A surface that mixes greasy side chains with charged ones poses an awkward chemical problem: a binder has to cover the first kind without stranding the second away from water. Our site, on a LuxR family transcriptional regulator from unclassified Gemmatimonadota, is such a surface. A helix displays leucines and alanines among acidic residues and lysines, next to a proline-rich loop.

The target sequence: MDRKAAIRQYKETPRTMGVAVLRNARNGKAFVFAGRDISSLINRNQAQLRLKGHSNRVLQEEWNTMGQECFTFEVVDTLTPPADAPAYDPTEDLKALEALWMEKLAPYEPAGYHRPPRIRG

The starting binder, a nanobody: QVQLVESGGGSVQAGGSLRLSCAASGYTSITDLHAWFRQAPGKGDERVAVILDRNGSINYADSVKGRFTISQDNAKNTVYLQMNSLKPEDTALYYCASIVSRPENGYLFNWGQGTQVTVSS

Backbone model:
Amino acid sequence: MDRKAAIRQYKETPRTMGVAVLRNARNGKAFVFAGRDISSLINRNQAQLRLKGHSNRVLQEEWNTMGQECFTFEVVDTLTPPADAPAYDPTEDLKALEALWMEKLAPYEPAGYHRPPRIRG
Amino acid sequence: QVQLVESGGGSVQAGGSLRLSCAASGYTSITDLHAWFRQAPGKGDERVAVILDRNGSINYADSVKGRFTISQDNAKNTVYLQMNSLKPEDTALYYCASIVSRPENGYLFNWGQGTQVTVSS
């Protein structure tokens, strides 16, 4: 593919909003994340892990010690903008969709990489 | 409290159709999301369809895309799953879920008990 065609294809490809899961196949732990460009967010998480700069300390430690081949990324859901909504703001919809997968997978320490919600009476 | 009750399950020959209903009661806040899940024997749960209530955004699992349709009737507080061209692999317990935003920036999750769908070849 020539450079001009590749640039055109990238610009014309719609960004996919959605929820992804990083899984450690060795122990079954999961890390859930969501974004307006889920492919780019997967790449960012992977790059951060490779460069030892990921903000999740336990995930980073396990990535370093167990090796990246134990980890998989999967898009588990997507958010399609509604038709007839040119000013669509996906913020609340993405939060709700991410919350569904957090509830479904319950990916909290020690069974996952997320810290449990802090309870403040 | 919020209750979700599924109905419309049953036995059908492959190629047939069923329409599932998920009737809700007790909502006191804006609902963010409704979803259908299914659990087949010996398999994990699969998110079949989701609708984001605020904007009407919809997504389907690849396995049912083009055959199943999620819809809602807000006047009846009911969410539907129209299932066409049913296959034996669609045999599962189907259950619905909803997410409601709470004022303290949290979510209330509601799950139904499910309705059985059996598709014979």

All structures and outcomes here are computed from models of the interface, not measured. Numbering runs sequentially along each chain, without an antibody scheme. Mutations are always in the binder, and each mutant is compared with its parent, the best design so far, which is replaced only when beaten.

## Mutant 1: position 52

In CDR2, the binder's L52 rests against target L79 and D93. What does L to T at position 52 do?

Result: It is predicted to destabilize the complex. Threonine hydrogen bonds to D93 but gives up L79, suggesting that the polar contact cannot repay the lost hydrophobic packing.

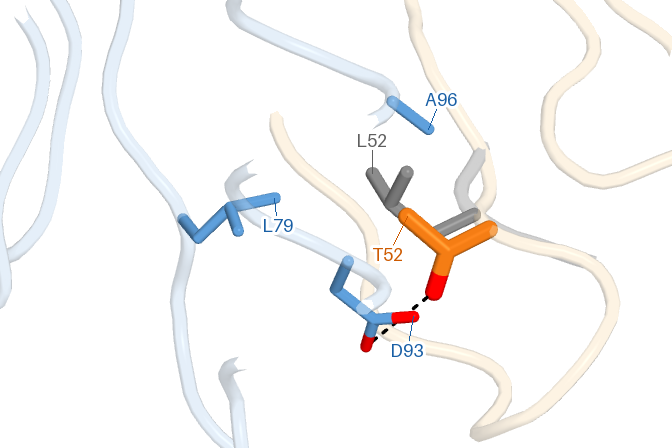
L to T at position 52 near target L79, D93 and A96, with the old side chain gray, the new one orange and target residues blue. Each close-up shows one of several predicted models, with close polar atoms joined by dashes; the description keeps to bonds found in a majority of the models.

## Mutant 2: position 109

The binder's F109, in CDR3, lies against A99 and E103 on the target helix. How does F to L at position 109 fare?

Result: Strong destabilization is predicted. The model finds no reliable binding arrangement, so there are no contacts to explain the loss.

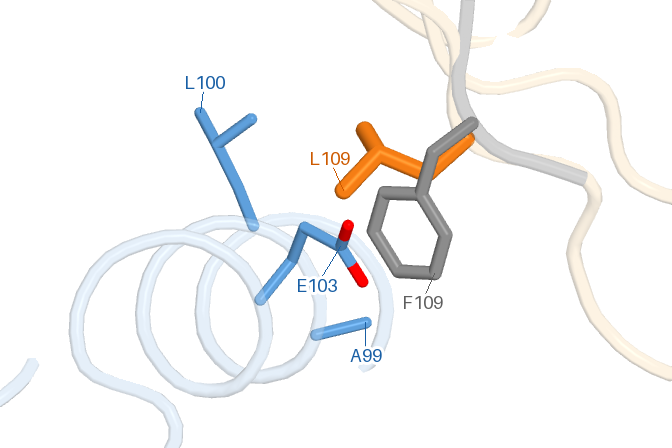
F to L at position 109, beside target A99, L100 and E103.

## Mutant 3: positions 54 and 109

The binder's R54, in CDR2, leans on target E92, while F109 meets A99 and E103. What follows from R to E at position 54 plus F to H at position 109?

Result: The pair is predicted to destabilize the complex greatly, and the binder shifts. E54 has no stable partner, perhaps repelled by E92. H109 hydrogen bonds to E103 but leaves A99. Either mutation could be responsible.

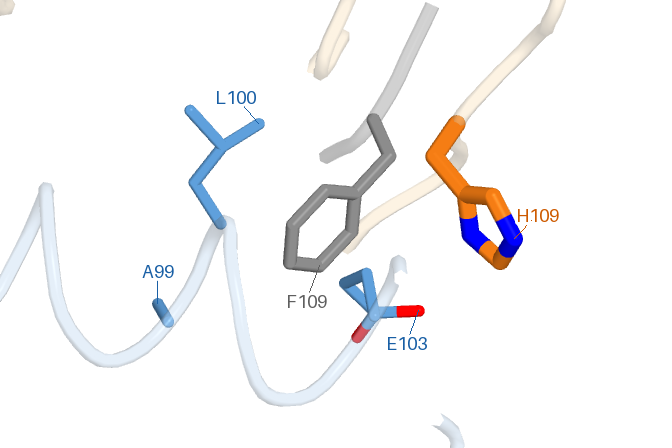
F to H at position 109, with target A99, L100 and E103.

## Mutant 4: positions 32 and 57

In CDR1, D32 only grazes target A96, and in CDR2, S57 hydrogen bonds to the backbone of target T80. What about D to L at position 32 with S to D at position 57?

Result: The modelled complex is destabilized. L32 makes no lasting contact, and D57 trades the hydrogen bond for contact with target P82. Another carboxylate may suit this acidic region poorly, though the two effects cannot be separated.

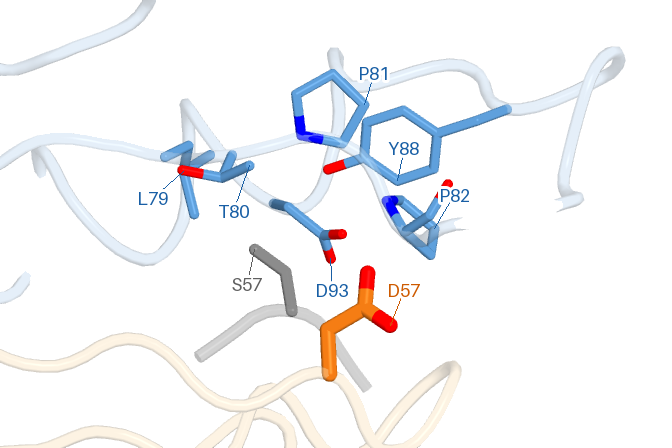
S to D at position 57, among target L79, T80, P81, P82, Y88 and D93.

## Mutant 5: position 33

CDR1's L33 nestles against A96, L97 and L100, the hydrophobic face of the target helix. What happens with L to W at position 33?

Result: The prediction is a large destabilization. Tryptophan keeps only A96, and binder S57 and N59 lose hydrogen bonds. Its bulk probably keeps the surfaces from seating together.

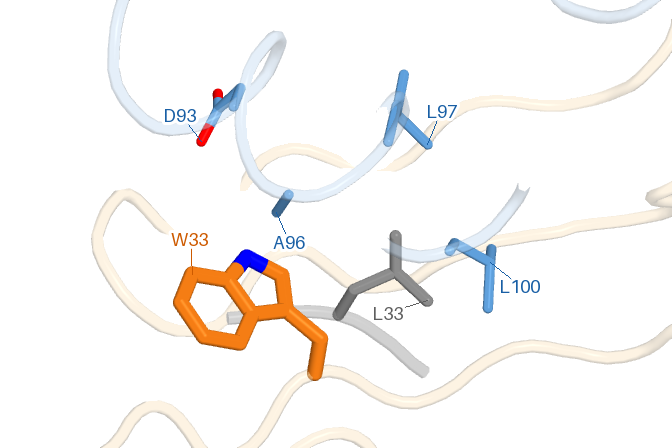
L to W at position 33, facing target D93, A96, L97 and L100.

## Mutant 6: position 54

The binder's R54 lies along target E92. What is the effect of R to Q at position 54?

Result: This is predicted to destabilize the complex sharply. Glutamine holds no consistent contact with the target, so lost charge or lost packing could be the cause.

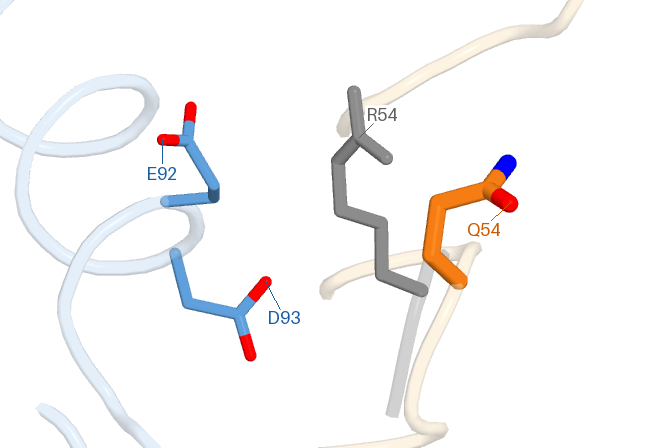
R to Q at position 54, near target E92 and D93.

## Mutant 7: positions 58 and 107

CDR2's I58 just brushes target T80, and CDR3's Y107 covers target A96 and A99. What comes of I to V at position 58 with Y to F at position 107?

Result: Together they are predicted to destabilize the complex severely. V58 has no steady partner, F107 retains only A99, and binder N55 slips off target Y88. These small losses may add up, but they do not single out either mutation.

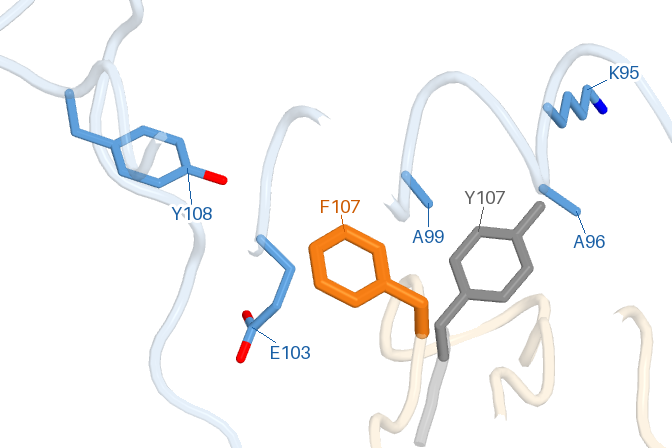
Y to F at position 107, with target K95, A96, A99 and E103.

## Mutant 8: position 33

The parent's L33 touches target A96, L97 and L100. How does L to F at position 33 compare?

Result: The complex is predicted to be heavily destabilized, with no trustworthy placement of the binder. Contacts offer no explanation, although a rigid ring may simply fit badly here.

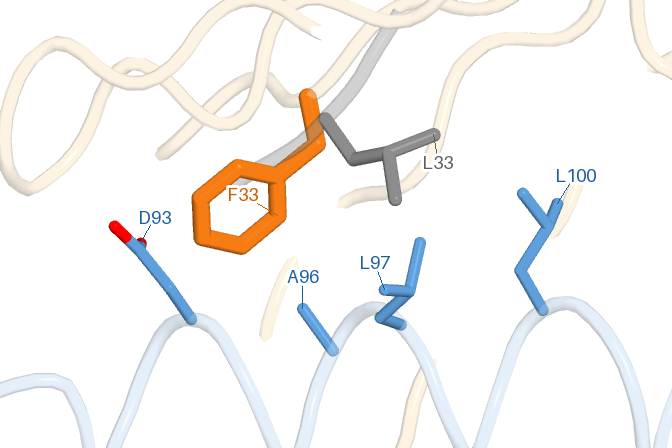
L to F at position 33, beside target D93, A96, L97 and L100.

## Mutant 9: position 55

CDR2's N55 contacts target Y88 and hydrogen bonds to target D93. What does N to Y at position 55 bring?

Result: It is predicted to stabilize the complex, and this mutant becomes the parent. Tyrosine lets go of D93 and lies against P82 and Y88 in the target loop. Aromatic rings pair well with proline and with each other, which plausibly outweighs the lost bond.

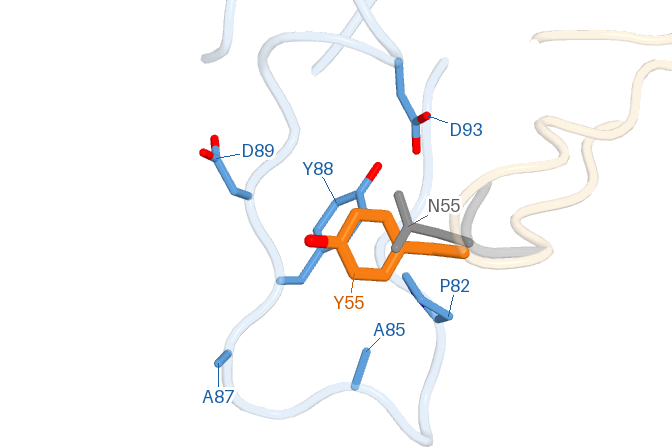
N to Y at position 55, among target P82, Y88, D89 and D93.

## Mutant 10: position 33

The new parent's L33 still meets target A96, L97 and L100. Where does L to M at position 33 lead?

Result: Destabilization is predicted. Methionine reaches the same residues and hydrogen bonds appear elsewhere, but binder V50, L52 and Y55 lose packing contacts. Leucine's compact, branched shape may position the rest of the interface better.

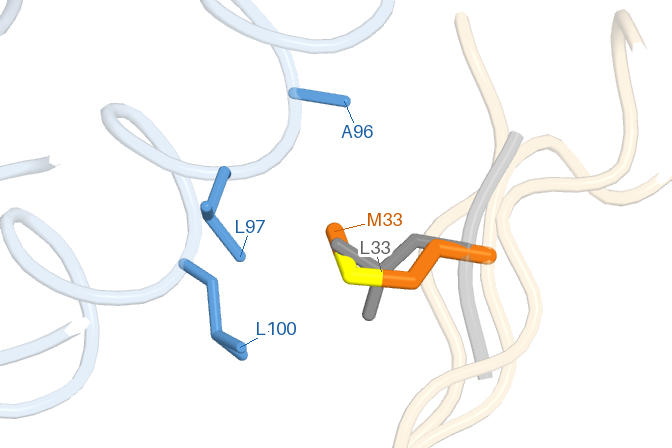
L to M at position 33, against target A96, L97 and L100.

## Mutant 11: position 107

In this parent, Y107 spans target K95, A96 and A99. What happens with Y to R at position 107?

Result: Predicted stability is essentially unchanged, so tyrosine stays. Arginine keeps K95 and forms a salt bridge with target E92, apparently offsetting the lost alanine contacts.

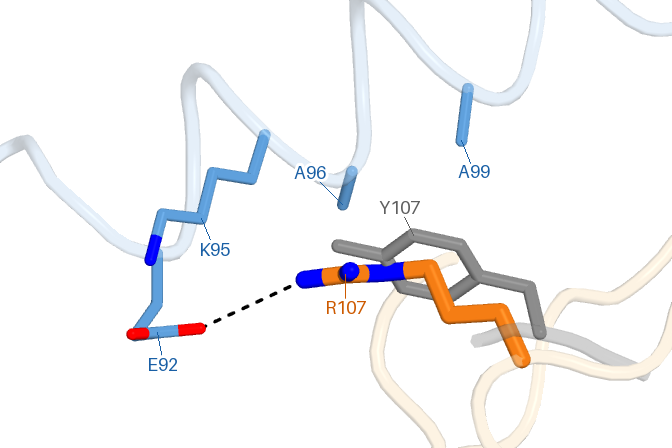
Y to R at position 107, with target E92, K95, A96 and A99.

## Mutant 12: positions 55 and 59

The binder's Y55 touches target P82 and Y88, while N59, also in CDR2, hydrogen bonds to D77 and T78 on a target strand. What about Y to N at position 55 plus N to S at position 59?

Result: The combination is predicted to destabilize the complex substantially. N55 keeps both loop contacts and hydrogen bonds to target Y88 and D93, while S59 loses the bond to T78's side chain. Undoing the tyrosine probably contributes, given its earlier gain, and serine's shorter reach may too.

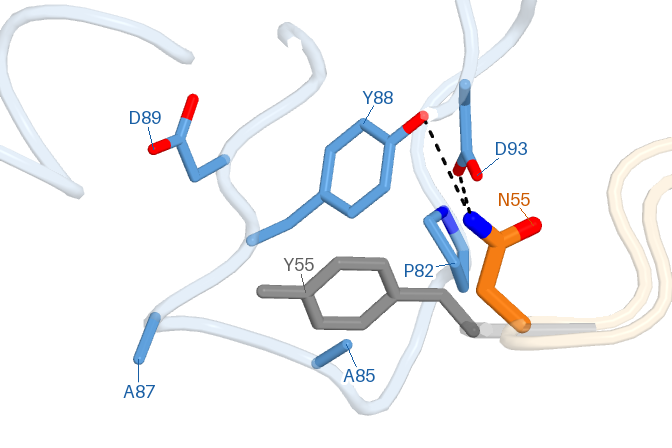
Y to N at position 55, near target P82, Y88, D89 and D93.

## Mutant 13: positions 52 and 99

The binder's L52 sits on target L79 and D93, and CDR3's I99 on target L100. How do L to F at position 52 and I to V at position 99 play out?

Result: The pair is predicted to stabilize the complex, and both mutations pass into the parent. F52 adds target L97 to its contacts, V99 keeps L100, and binder W111 now reaches L100 too. Fuller hydrophobic coverage is a likely reason, though neither mutation can claim it alone.

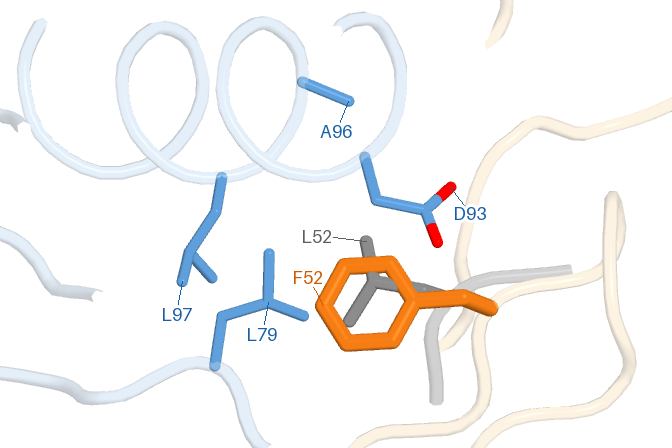
L to F at position 52, among target L79, D93, A96 and L97.

## Mutant 14: positions 55 and 109

The binder's Y55 now contacts target Y88 and hydrogen bonds to the D89 backbone, while F109 covers target A99, L100 and E103. What follows from Y to V at position 55 with F to W at position 109?

Result: A large destabilization is predicted. V55 keeps Y88 without the hydrogen bond, and W109 bonds to E103 but abandons A99 and L100. Either loss might account for it.

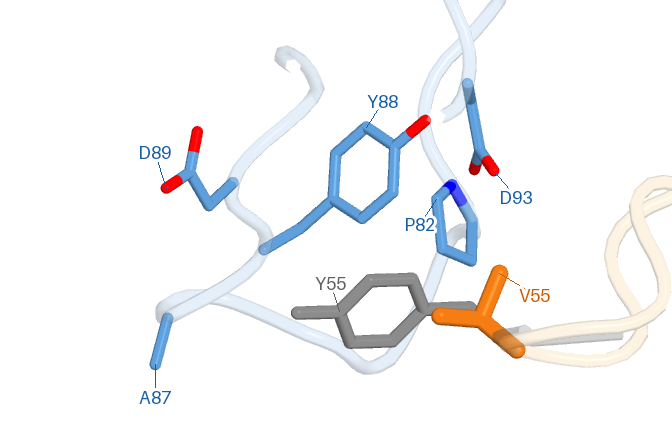
Y to V at position 55, beside target P82, A87, Y88, D89 and D93.

## Mutant 15: position 54

The parent's R54 still rests on target E92. What does R to I at position 54 do?

Result: The modelled complex is about as stable as before, and arginine stays. Uncharged isoleucine preserves the E92 contact that glutamine and glutamate lose in an earlier parent, suggesting that packing matters more here than positive charge.

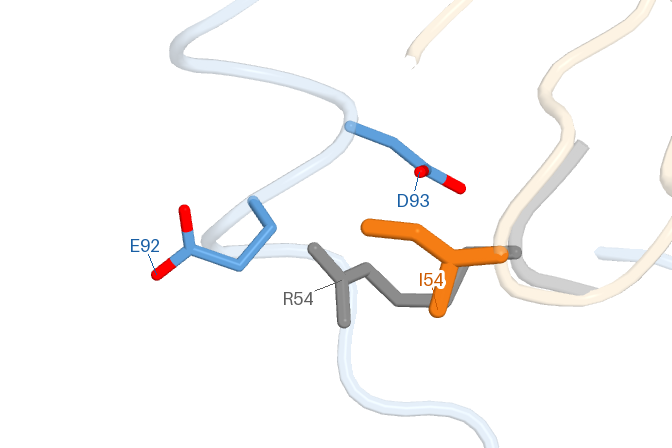
R to I at position 54, next to target E92 and D93.

## Mutant 16: position 57

The binder's S57 now touches target P82, its hydrogen bond to T80 already gone. How does S to L at position 57 fare?

Result: Stabilization is predicted, and leucine is carried forward. It reaches target P81, P82 and Y88, probably burying ring surfaces that serine is too small to cover.

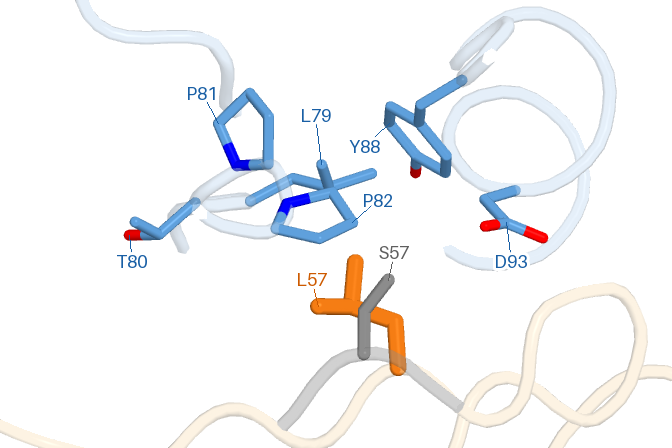
S to L at position 57, with target L79, T80, P81, P82, Y88 and D93.

## Mutant 17: positions 52 and 59

The binder's F52 contacts target L79, D93 and L97, and N59 now hydrogen bonds to the backbone of target T80. What comes of F to Y at position 52 with N to T at position 59?

Result: They are predicted to destabilize the complex, so the parent stands. Y52 keeps the same partners, while T59 only skims target D77, T78 and L79. The missing hydrogen bond is a plausible cause, but burying tyrosine's hydroxyl could also carry a cost.

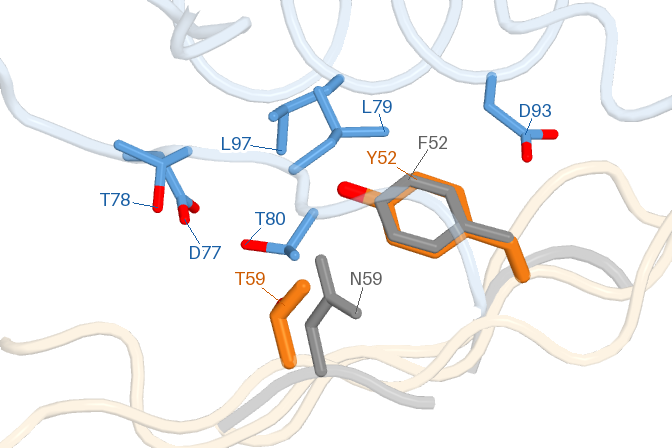
F to Y at position 52 and N to T at position 59, near target D77, T78, L79, T80, D93 and L97.

## What this target wants

The best design is mutant 16, which differs from the start by F52, Y55, L57 and V99. Together these are predicted to stabilize the complex greatly, and the interface is modelled with confidence.

Its sequence: QVQLVESGGGSVQAGGSLRLSCAASGYTSITDLHAWFRQAPGKGDERVAVIFDRYGLINYADSVKGRFTISQDNAKNTVYLQMNSLKPEDTALYYCASVVSRPENGYLFNWGQGTQVTVSS

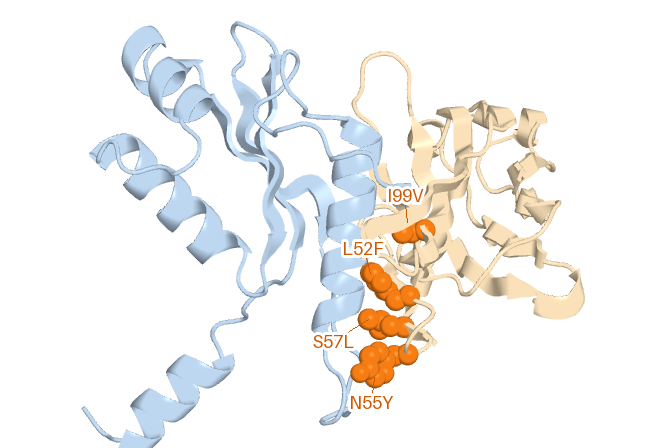
The whole final complex, with the target pale blue, the binder pale orange and side chains that differ from the start as orange spheres.

The predictions favor a closely fitted hydrophobic center. Along the target helix, that means binder leucine at 33 against A96 and L100, and phenylalanine at 109 across A99, L100 and E103. Phenylalanine at 52, bridging target L79 and L97, is favored together with valine at 99. On the target loop, binder tyrosine at 55 and leucine at 57 cover Y88 and the prolines.

At the rim, binder position 54 appears to need a side chain that packs against target E92, as arginine and isoleucine do, while 107 accepts tyrosine or arginine. Asparagine at 59 supplies a backbone hydrogen bond. The framework's D45 and R47 form salt bridges with target K104 and D77, though no mutant tests them.

The predictions argue against aromatic rings or methionine at 33, threonine at 52, glutamine at 54 and leucine at 109. New acidic residues at 54 or 57 and shorter side chains at 59 also look unfavorable, but appear only in paired mutations. Overall, the models favor keeping well-matched nonpolar contacts over trading them for extra hydrogen bonds.